# Fitting a minibinder to aminoacrylate peracid reductase

The starting design is a 94-residue minibinder that rests three helices and a loop against its target, aminoacrylate peracid reductase. All structures and binding outcomes here are computed predictions, not laboratory measurements.

Target sequence: MSRHVISTPGAPAAIGPYSQAIRTGDTLWMSGQIPLDPLSMQIVDGGIDAQAERVFGNMRAVIAAAGGSLDDIVKLSILLVDLGDFAKVNEIMSAHFRQPYPARSTYQVAALPRGARIEVEAIAVLKPSAGATPAQTGWRETFDQTKGQ

Starting design: SDEDEDEEKISESKENREAVERQLKIMKKIKKKLPRQVLEEHKRFVESKLRDAEEELEEDEEEGADEEVIKEGKKLIKAAKKLLKAINKKLKKQ

This is the structural model for those sequences.
Amino acid sequence: MSRHVISTPGAPAAIGPYSQAIRTGDTLWMSGQIPLDPLSMQIVDGGIDAQAERVFGNMRAVIAAAGGSLDDIVKLSILLVDLGDFAKVNEIMSAHFRQPYPARSTYQVAALPRGARIEVEAIAVLKPSAGATPAQTGWRETFDQTKGQ
Amino acid sequence: SDEDEDEEKISESKENREAVERQLKIMKKIKKKLPRQVLEEHKRFVESKLRDAEEELEEDEEEGADEEVIKEGKKLIKAAKKLLKAINKKLKKQ
Repeated sequence: MSRHVISTPGAPAAIGPYSQAIRTGDTLWMSGQIPLDPLSMQIVDGGIDAQAERVFGNMRAVIAAAGGSLDDIVKLSILLVDLGDFAKVNEIMSAHFRQPYPARSTYQVAALPRGARIEVEAIAVLKPSAGATPAQTGWRETFDQTKGQ
Repeated sequence: SDEDEDEEKISESKENREAVERQLKIMKKIKKKLPRQVLEEHKRFVESKLRDAEEELEEDEEEGADEEVIKEGKKLIKAAKKLLKAINKKLKKQ
């Protein structure tokens, strides 16, 4: 089964030995996202609220490039430097996801890259009707993912 | 129906143009140098989507699509060309 590399400018470029995501069959293996702005490559201002919004926006752009949506995520892991942020992250996640919610792990880590407060990685299972090719990714899916819709 | 399809095309083109225009504003406001890899990835994406939009407009004109569909397609293409020029300008400055 071949591996298809997923890449979009709507999410932070993969600067390093990794891909934004890899698709194998209908399964999408998504790299962890930290709250980098996809243009400036800087951690966004505004604390955990802004950082979580940016992370879910980055994930939205990556999965859209694969022809899916956040509804196709079946498992995700939320890595926090401070579990005191858990309730706020739940609140923000509930605005980006619908029932049935993905399976989830949440745990505290000693540190994240670039001093990020949150990282999220995910596994999605794409549907045949999702339109799986990068040529179907549109302007909005790439440039407007930060609005949470 | 043809009317419903035209109205949906117009709405979609308008939303796409607004997204492109927001990205252009963001691009112009960033004063720090942007990573070359990031700019080149944006350039390739914009070039690819611009080709798609130009092909769609050509098809719409040949098929005699509604006047507003054609106008919104042209506006989207114009916005995308401005974004491409802004990307190229930043690539030259670095």

Binder residues Asn16, Val20, Phe45, Val46, Lys49, Leu76 and Ala80 surround target Trp139, while Gln23, Phe45 and Leu83 meet target Phe143. The binder's loop and its neighbours cover target Leu39 and Met41. On helix 1, binder Glu15 and Arg22 form salt bridges with target Arg140 and Asp144, respectively.

Each trial edits the best binder so far, called the template.

## The helices around target Trp139

Trial 1. Is predicted binding lost with p.Ala80Glu?

Prediction: Yes, it declines sharply, and the template stays. Binder Ala80, on helix 3, lies against target Trp139. Glutamate adds length and charge, but the variant has no reliable pose, so its contacts cannot explain the loss.

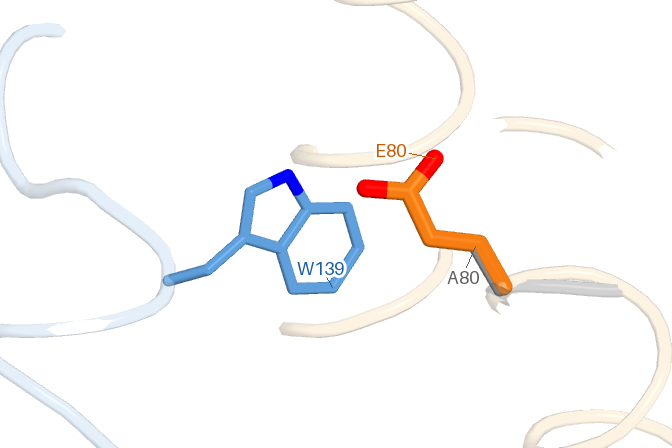
The p.Ala80Glu variant overlaid on the template's pose by target Trp139, with the old side chain gray, the new one orange and the target blue. The close-ups each come from a single predicted structure, whose polar contacts are dashed; the text follows the consensus of the predictions, so the two can differ.

Trial 2. Are p.Ala19Ile and p.Ile26Glu tolerated without loss of predicted affinity?

Prediction: Yes, it even improves, and both edits enter the template. On binder helix 1, Ala19 meets only target Arg140, whereas Ile19 also reaches Trp139 and Asp144. Binder position 26 grazes target Leu39 before and after.

Elsewhere, binder Ile30, Pro35 and Gln37 gain contacts with target Ser40, Ile15 and Ala14, respectively, while some packing on target Leu39 and Met41 disappears. The larger residue at 19 may fill space better, but neither edit can be credited alone.

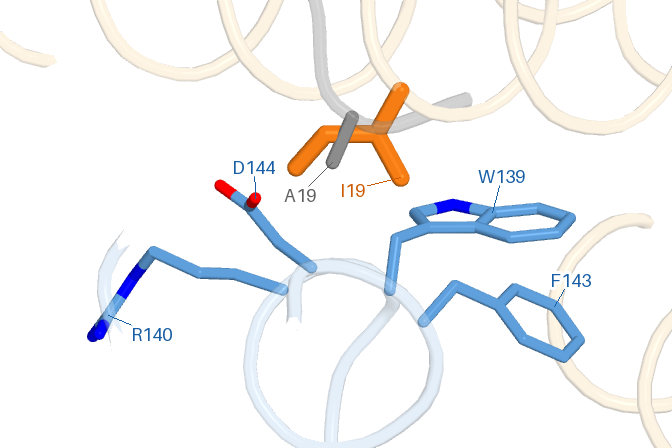
The p.Ala19Ile edit beside target Trp139, Arg140, Phe143 and Asp144.

Trial 3. Is complex formation favoured or disfavoured by p.Phe45Tyr?

Prediction: Strongly disfavoured, so the template keeps Phe45. This helix 2 ring nestles among target Pro9, Trp139, Thr142 and Phe143. With tyrosine, the binder cannot be placed with confidence, suggesting that this largely nonpolar pocket lacks room or a partner for the added hydroxyl.

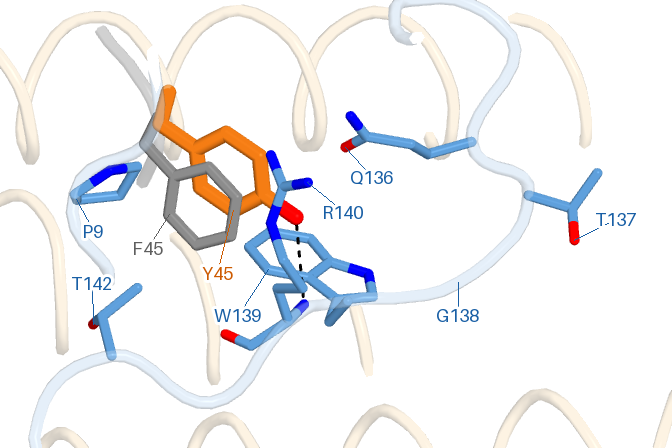
The p.Phe45Tyr edit among target residues including Pro9, Trp139 and Thr142.

Trial 4. In the model, do p.Asn16Met and p.Lys49Leu tighten or loosen the complex?

Prediction: They loosen it greatly and are dropped. Binder Asn16, on helix 1, and Lys49, on helix 2, both touch target Trp139, and the lysine hydrogen-bonds to the backbone of target Thr137. Neither new side chain can donate a hydrogen bond, and no dependable pose emerges. The two effects cannot be separated here.

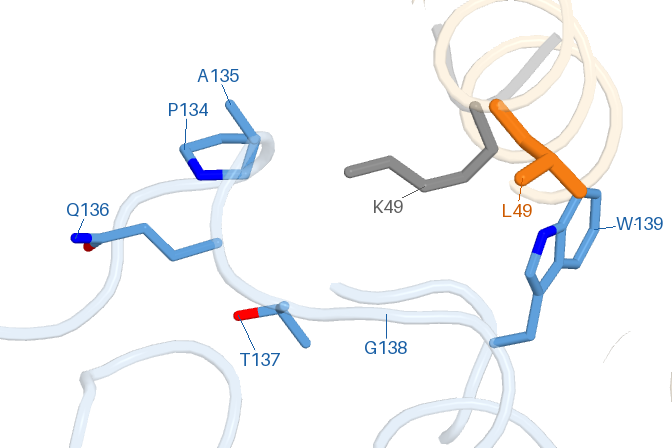
The p.Lys49Leu edit overlaid on the template's pose, along target Pro134 to Trp139.

Trial 5. Is predicted binding lost with p.Lys49Ile?

Prediction: Yes, it falls steeply, and the template stands. The binder's placement becomes uncertain with this edit alone. Short, branched isoleucine probably cannot replace a flexible chain that both lies along target Trp139 and offers an amino group to the target backbone.

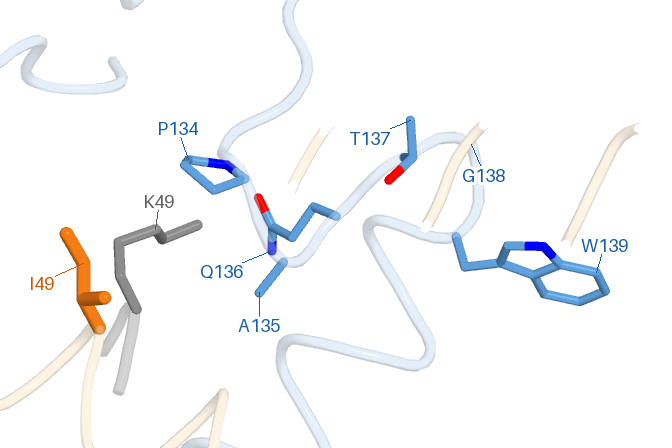
The p.Lys49Ile edit beside target Pro134 to Trp139.

Trial 6. Are p.Ile19Trp and p.Leu83Thr tolerated without loss of predicted affinity?

Prediction: No, much of it is lost, and neither edit is kept. Binder Ile19 fits against target Trp139, Arg140 and Asp144, while Leu83 on helix 3 just brushes that tryptophan. The variant finds no convincing pose. Crowding at 19, a smaller and more polar residue at 83, or both could be responsible.

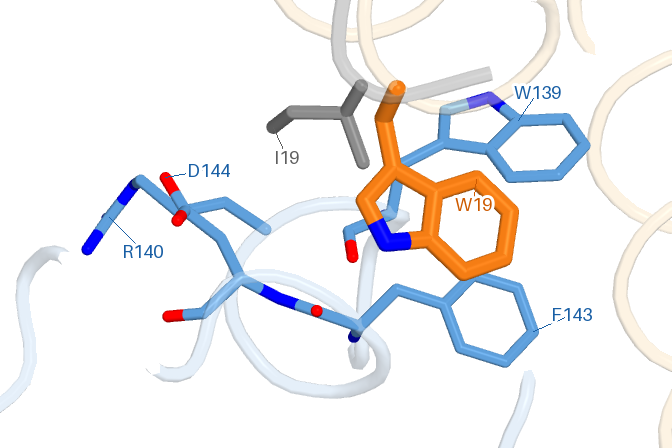
The p.Ile19Trp edit overlaid on the template's pose, near target Trp139, Arg140, Phe143 and Asp144.

Trial 7. Is complex formation favoured or disfavoured by p.Val20Ile with p.Lys49Trp?

Prediction: Heavily disfavoured, leaving the template as it is. Binder Val20, on helix 1, and Lys49 both press on target Trp139, and enlarging them leaves the pose unresolved. Losing the lysine's backbone bond would fit trial 5, though the extra bulk at 20 may contribute.

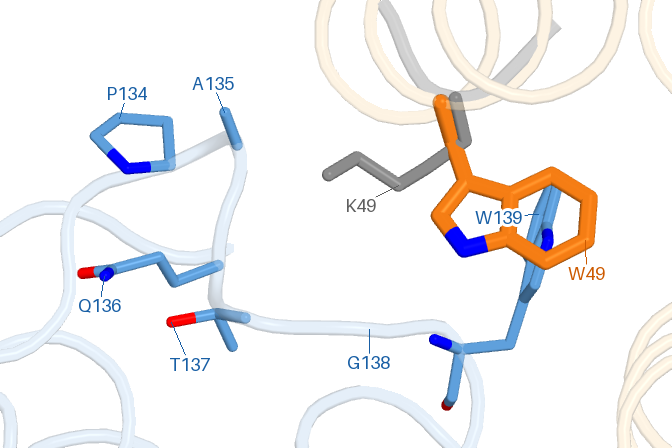
The p.Lys49Trp edit overlaid on the template's pose, along target Pro134 to Trp139.

## The target loops around Pro9 and Leu39

Trial 8. In the model, does p.Glu41Leu tighten or loosen the complex?

Prediction: It tightens the complex and joins the template. Binder Glu41, on helix 2, only skims target Ser7, Thr8, Pro9 and Ala13, whereas leucine settles against them. This uncharged patch plausibly suits a nonpolar side chain, which is easier to bury than a carboxylate.

Binder Leu83 also closes on target Trp139 as Ala80 eases away. The gain comes despite losing binder Arg22's salt bridge to target Asp144 and binder Gln37's hydrogen bond to target Ala14.

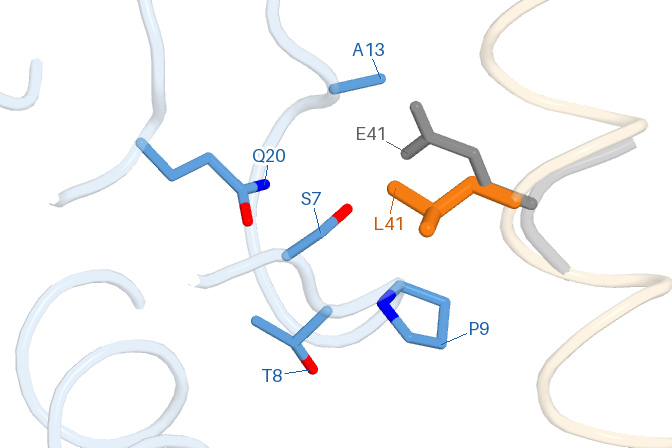
The p.Glu41Leu edit beside target Ser7, Thr8, Pro9, Ala13 and Gln20.

Trial 9. Is predicted binding lost with p.Glu26Ala and p.Ile30Ser?

Prediction: No, it is roughly preserved, and the template stays. Binder position 26 still only grazes target Leu39. In the binder's loop, serine gives up Ile30's packing on target Leu39 and Ser40, while binder Leu34 shifts from Ser40 to Leu39, perhaps compensating.

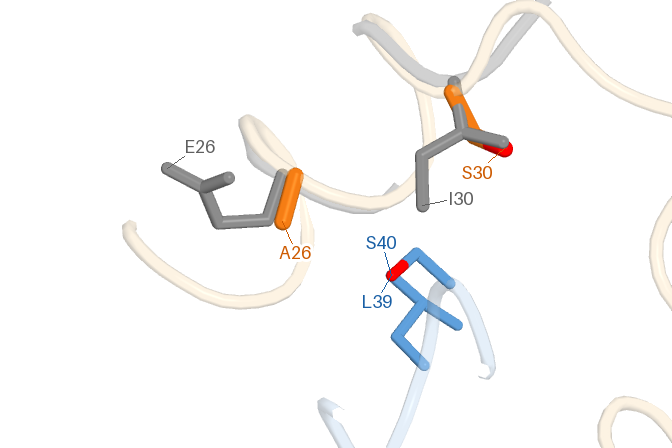
The p.Ile30Ser and p.Glu26Ala edits near target Leu39 and Ser40.

Trial 10. Are p.Lys32Glu and p.Leu41His tolerated without loss of predicted affinity?

Prediction: No, it drops, and both are discarded. In the binder's loop, Glu32 turns a glancing contact with target Gln42 into a hydrogen bond. Binder His41 hydrogen-bonds to target Ser7 and still covers Ser7 to Pro9, but loses target Ala13. Other contacts shift too, with binder Leu83 leaving target Trp139. The new bonds may not repay the loss of leucine's nonpolar fit, although neither edit is isolated.

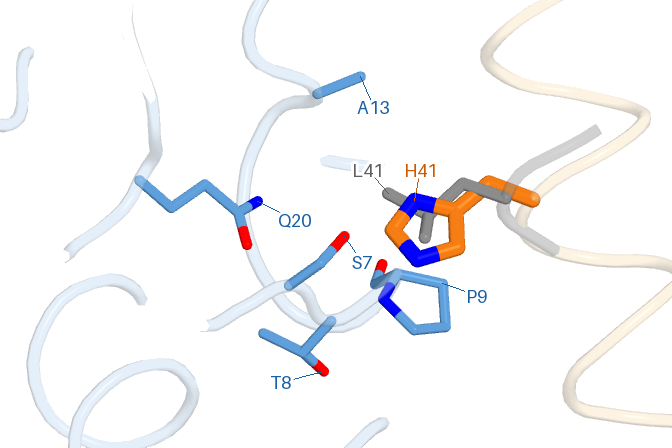
The p.Leu41His edit beside target Ser7, Thr8, Pro9, Ala13 and Gln20.

## The target stretch from Ala135 to Phe143

Trial 11. On the current template, is complex formation favoured or disfavoured by p.Ala80Glu?

Prediction: Favoured, and the edit is carried forward. Binder Ala80 now scarcely reaches target Trp139. Glutamate lies against the ring and hydrogen-bonds to it, presumably at the indole NH, while binder Val46 loses contact with it.

The same edit is very costly in trial 1. The intervening edits may have made room for it, so a result on one template need not hold on another.

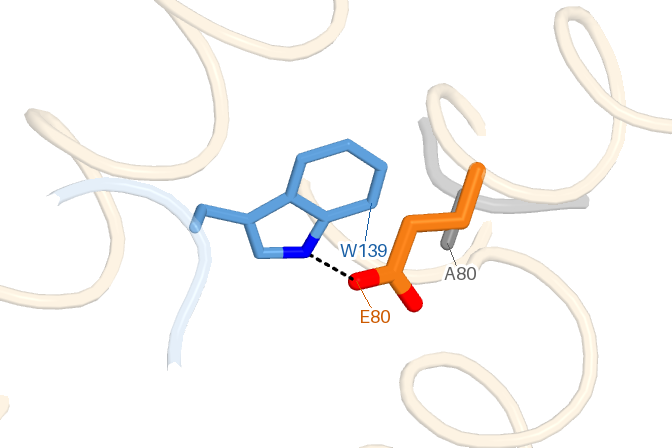
The p.Ala80Glu edit beside target Trp139.

Trial 12. In the model, does p.Ser48Glu tighten or loosen the complex?

Prediction: Neither appreciably, so the template keeps Ser48. This helix 2 serine lightly touches target Ala135, and glutamate makes no lasting contact. The position appears to contribute little.

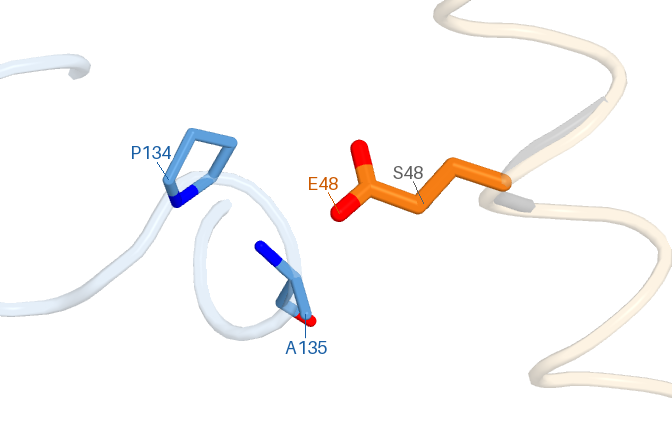
The p.Ser48Glu edit near target Pro134 and Ala135.

Trial 13. Is predicted binding lost with p.Lys49Asn?

Prediction: Yes, it declines severely, and the edit is dropped. Binder Lys49 now bonds to the backbone of target Ala135 and Thr137 while flanking Trp139. The variant adopts a different pose, with Asn49 against target His4 and Val5, bonded to the latter's backbone. Though polar, asparagine is probably too short for the original contacts.

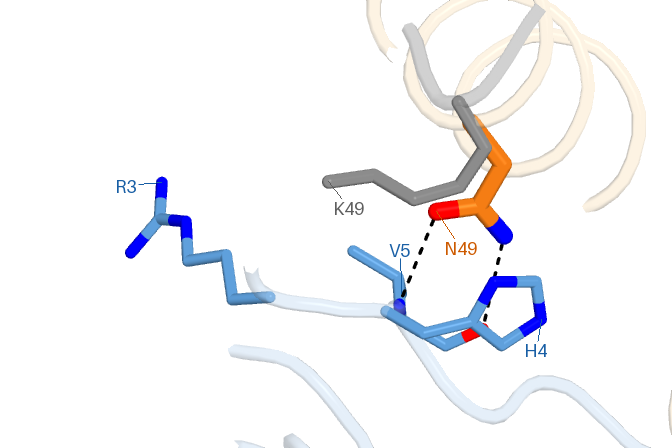
The p.Lys49Asn edit with the old binder overlaid on the new pose, near target Arg3, His4 and Val5.

Trial 14. Is p.Gln23Ile tolerated without loss of predicted affinity?

Prediction: Yes, with affinity about unchanged, and the template stays. On binder helix 1, Gln23 rests on target Phe143. Isoleucine keeps that contact and adds target Trp139, so extra packing need not bring a gain.

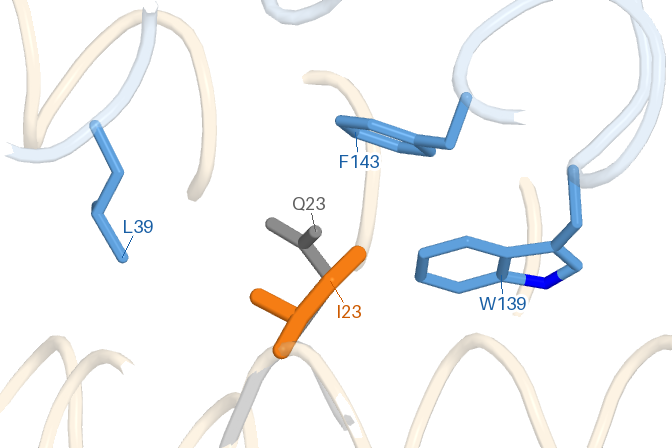
The p.Gln23Ile edit among target Leu39, Trp139 and Phe143.

Trial 15. Is complex formation favoured or disfavoured by p.Lys49Arg?

Prediction: Strongly disfavoured, so the template retains Lys49. Arginine preserves the positive charge yet yields no trustworthy pose. Its broad, flat tip may not fit where lysine's compact amino group meets the backbone of target Ala135 and Thr137.

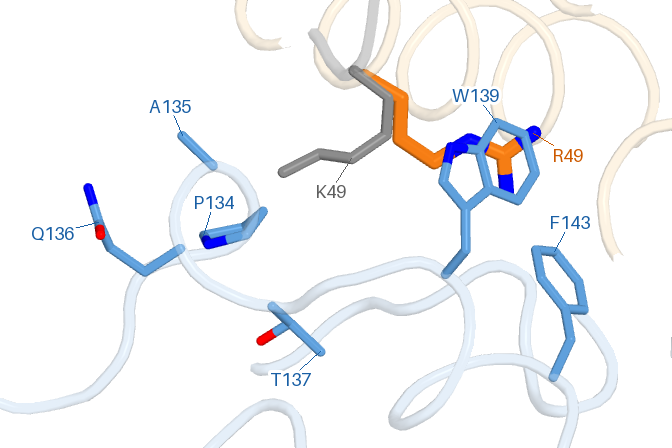
The p.Lys49Arg variant overlaid on the template's pose, near target Ala135, Thr137, Trp139 and Phe143.

Trial 16. In the model, does p.Asn16Asp tighten or loosen the complex?

Prediction: Neither, and the edit is not adopted. Both residues lie against target Trp139, and binder Val46 regains contact with that ring. Their similar shape may matter more here than their different charge.

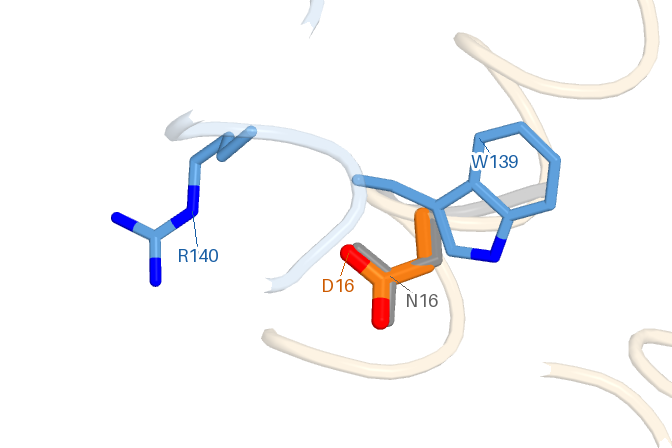
The p.Asn16Asp edit beside target Trp139 and Arg140.

Trial 17. Is predicted binding lost with p.Asp52Glu?

Prediction: No, it holds about level, and the template is unchanged. Either acid on binder helix 2 merely brushes target Ala135, so the extra length seems to add nothing. Binder Leu34 loses contact with target Ser40 at no evident cost.

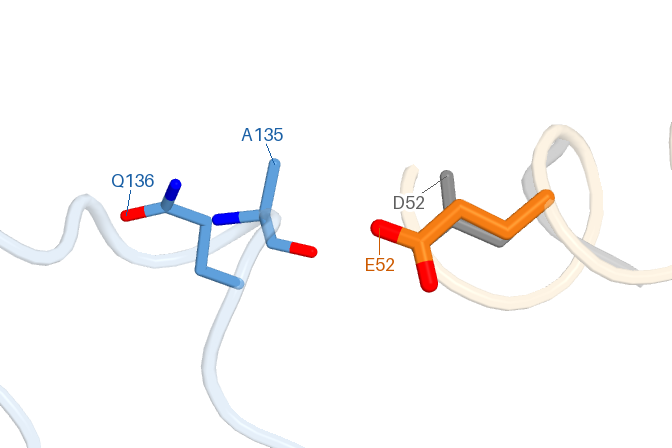
The p.Asp52Glu edit near target Ala135 and Gln136.

## The whole interface

The best design carries p.Ala19Ile, p.Ile26Glu, p.Glu41Leu and p.Ala80Glu. It is predicted to bind far better than the start, with a confidently modelled interface.

Final design: SDEDEDEEKISESKENREIVERQLKEMKKIKKKLPRQVLELHKRFVESKLRDAEEELEEDEEEGADEEVIKEGKKLIKAEKKLLKAINKKLKKQ

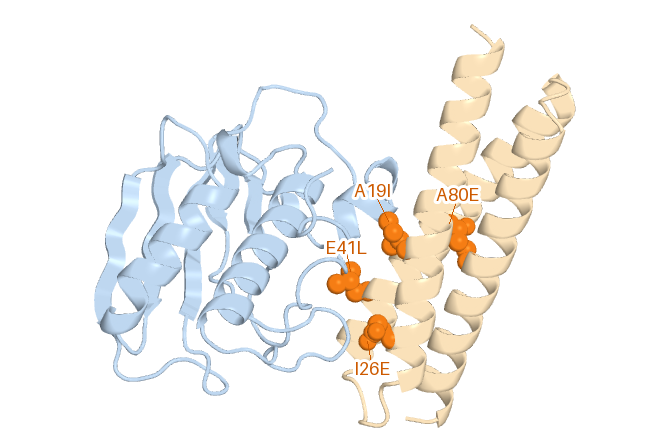
The final complex, with the target pale blue, the binder pale orange and side chains that differ from the start as orange spheres.

The predictions favour a binder that encloses target Trp139 and covers target Phe143 and Pro9. The clearest requirements are binder Phe45, an aromatic ring without a hydroxyl, and Lys49, whose slender chain reaches the target backbone. Nonpolar Leu41 suits the target's Ser7 to Ala13 loop. Medium-sized, hydrophobic Ile19 is favoured when introduced with Glu26, and Glu80 helps as a hydrogen-bond partner for target Trp139 once the other retained edits are present.

The predictions argue against tyrosine at binder position 45 and against replacing Lys49, even with arginine. They also disfavour Trp19 paired with Thr83, and His41 paired with Glu32. Binder positions 16, 23, 26, 30, 48 and 52 each accept at least one substitution with little predicted effect.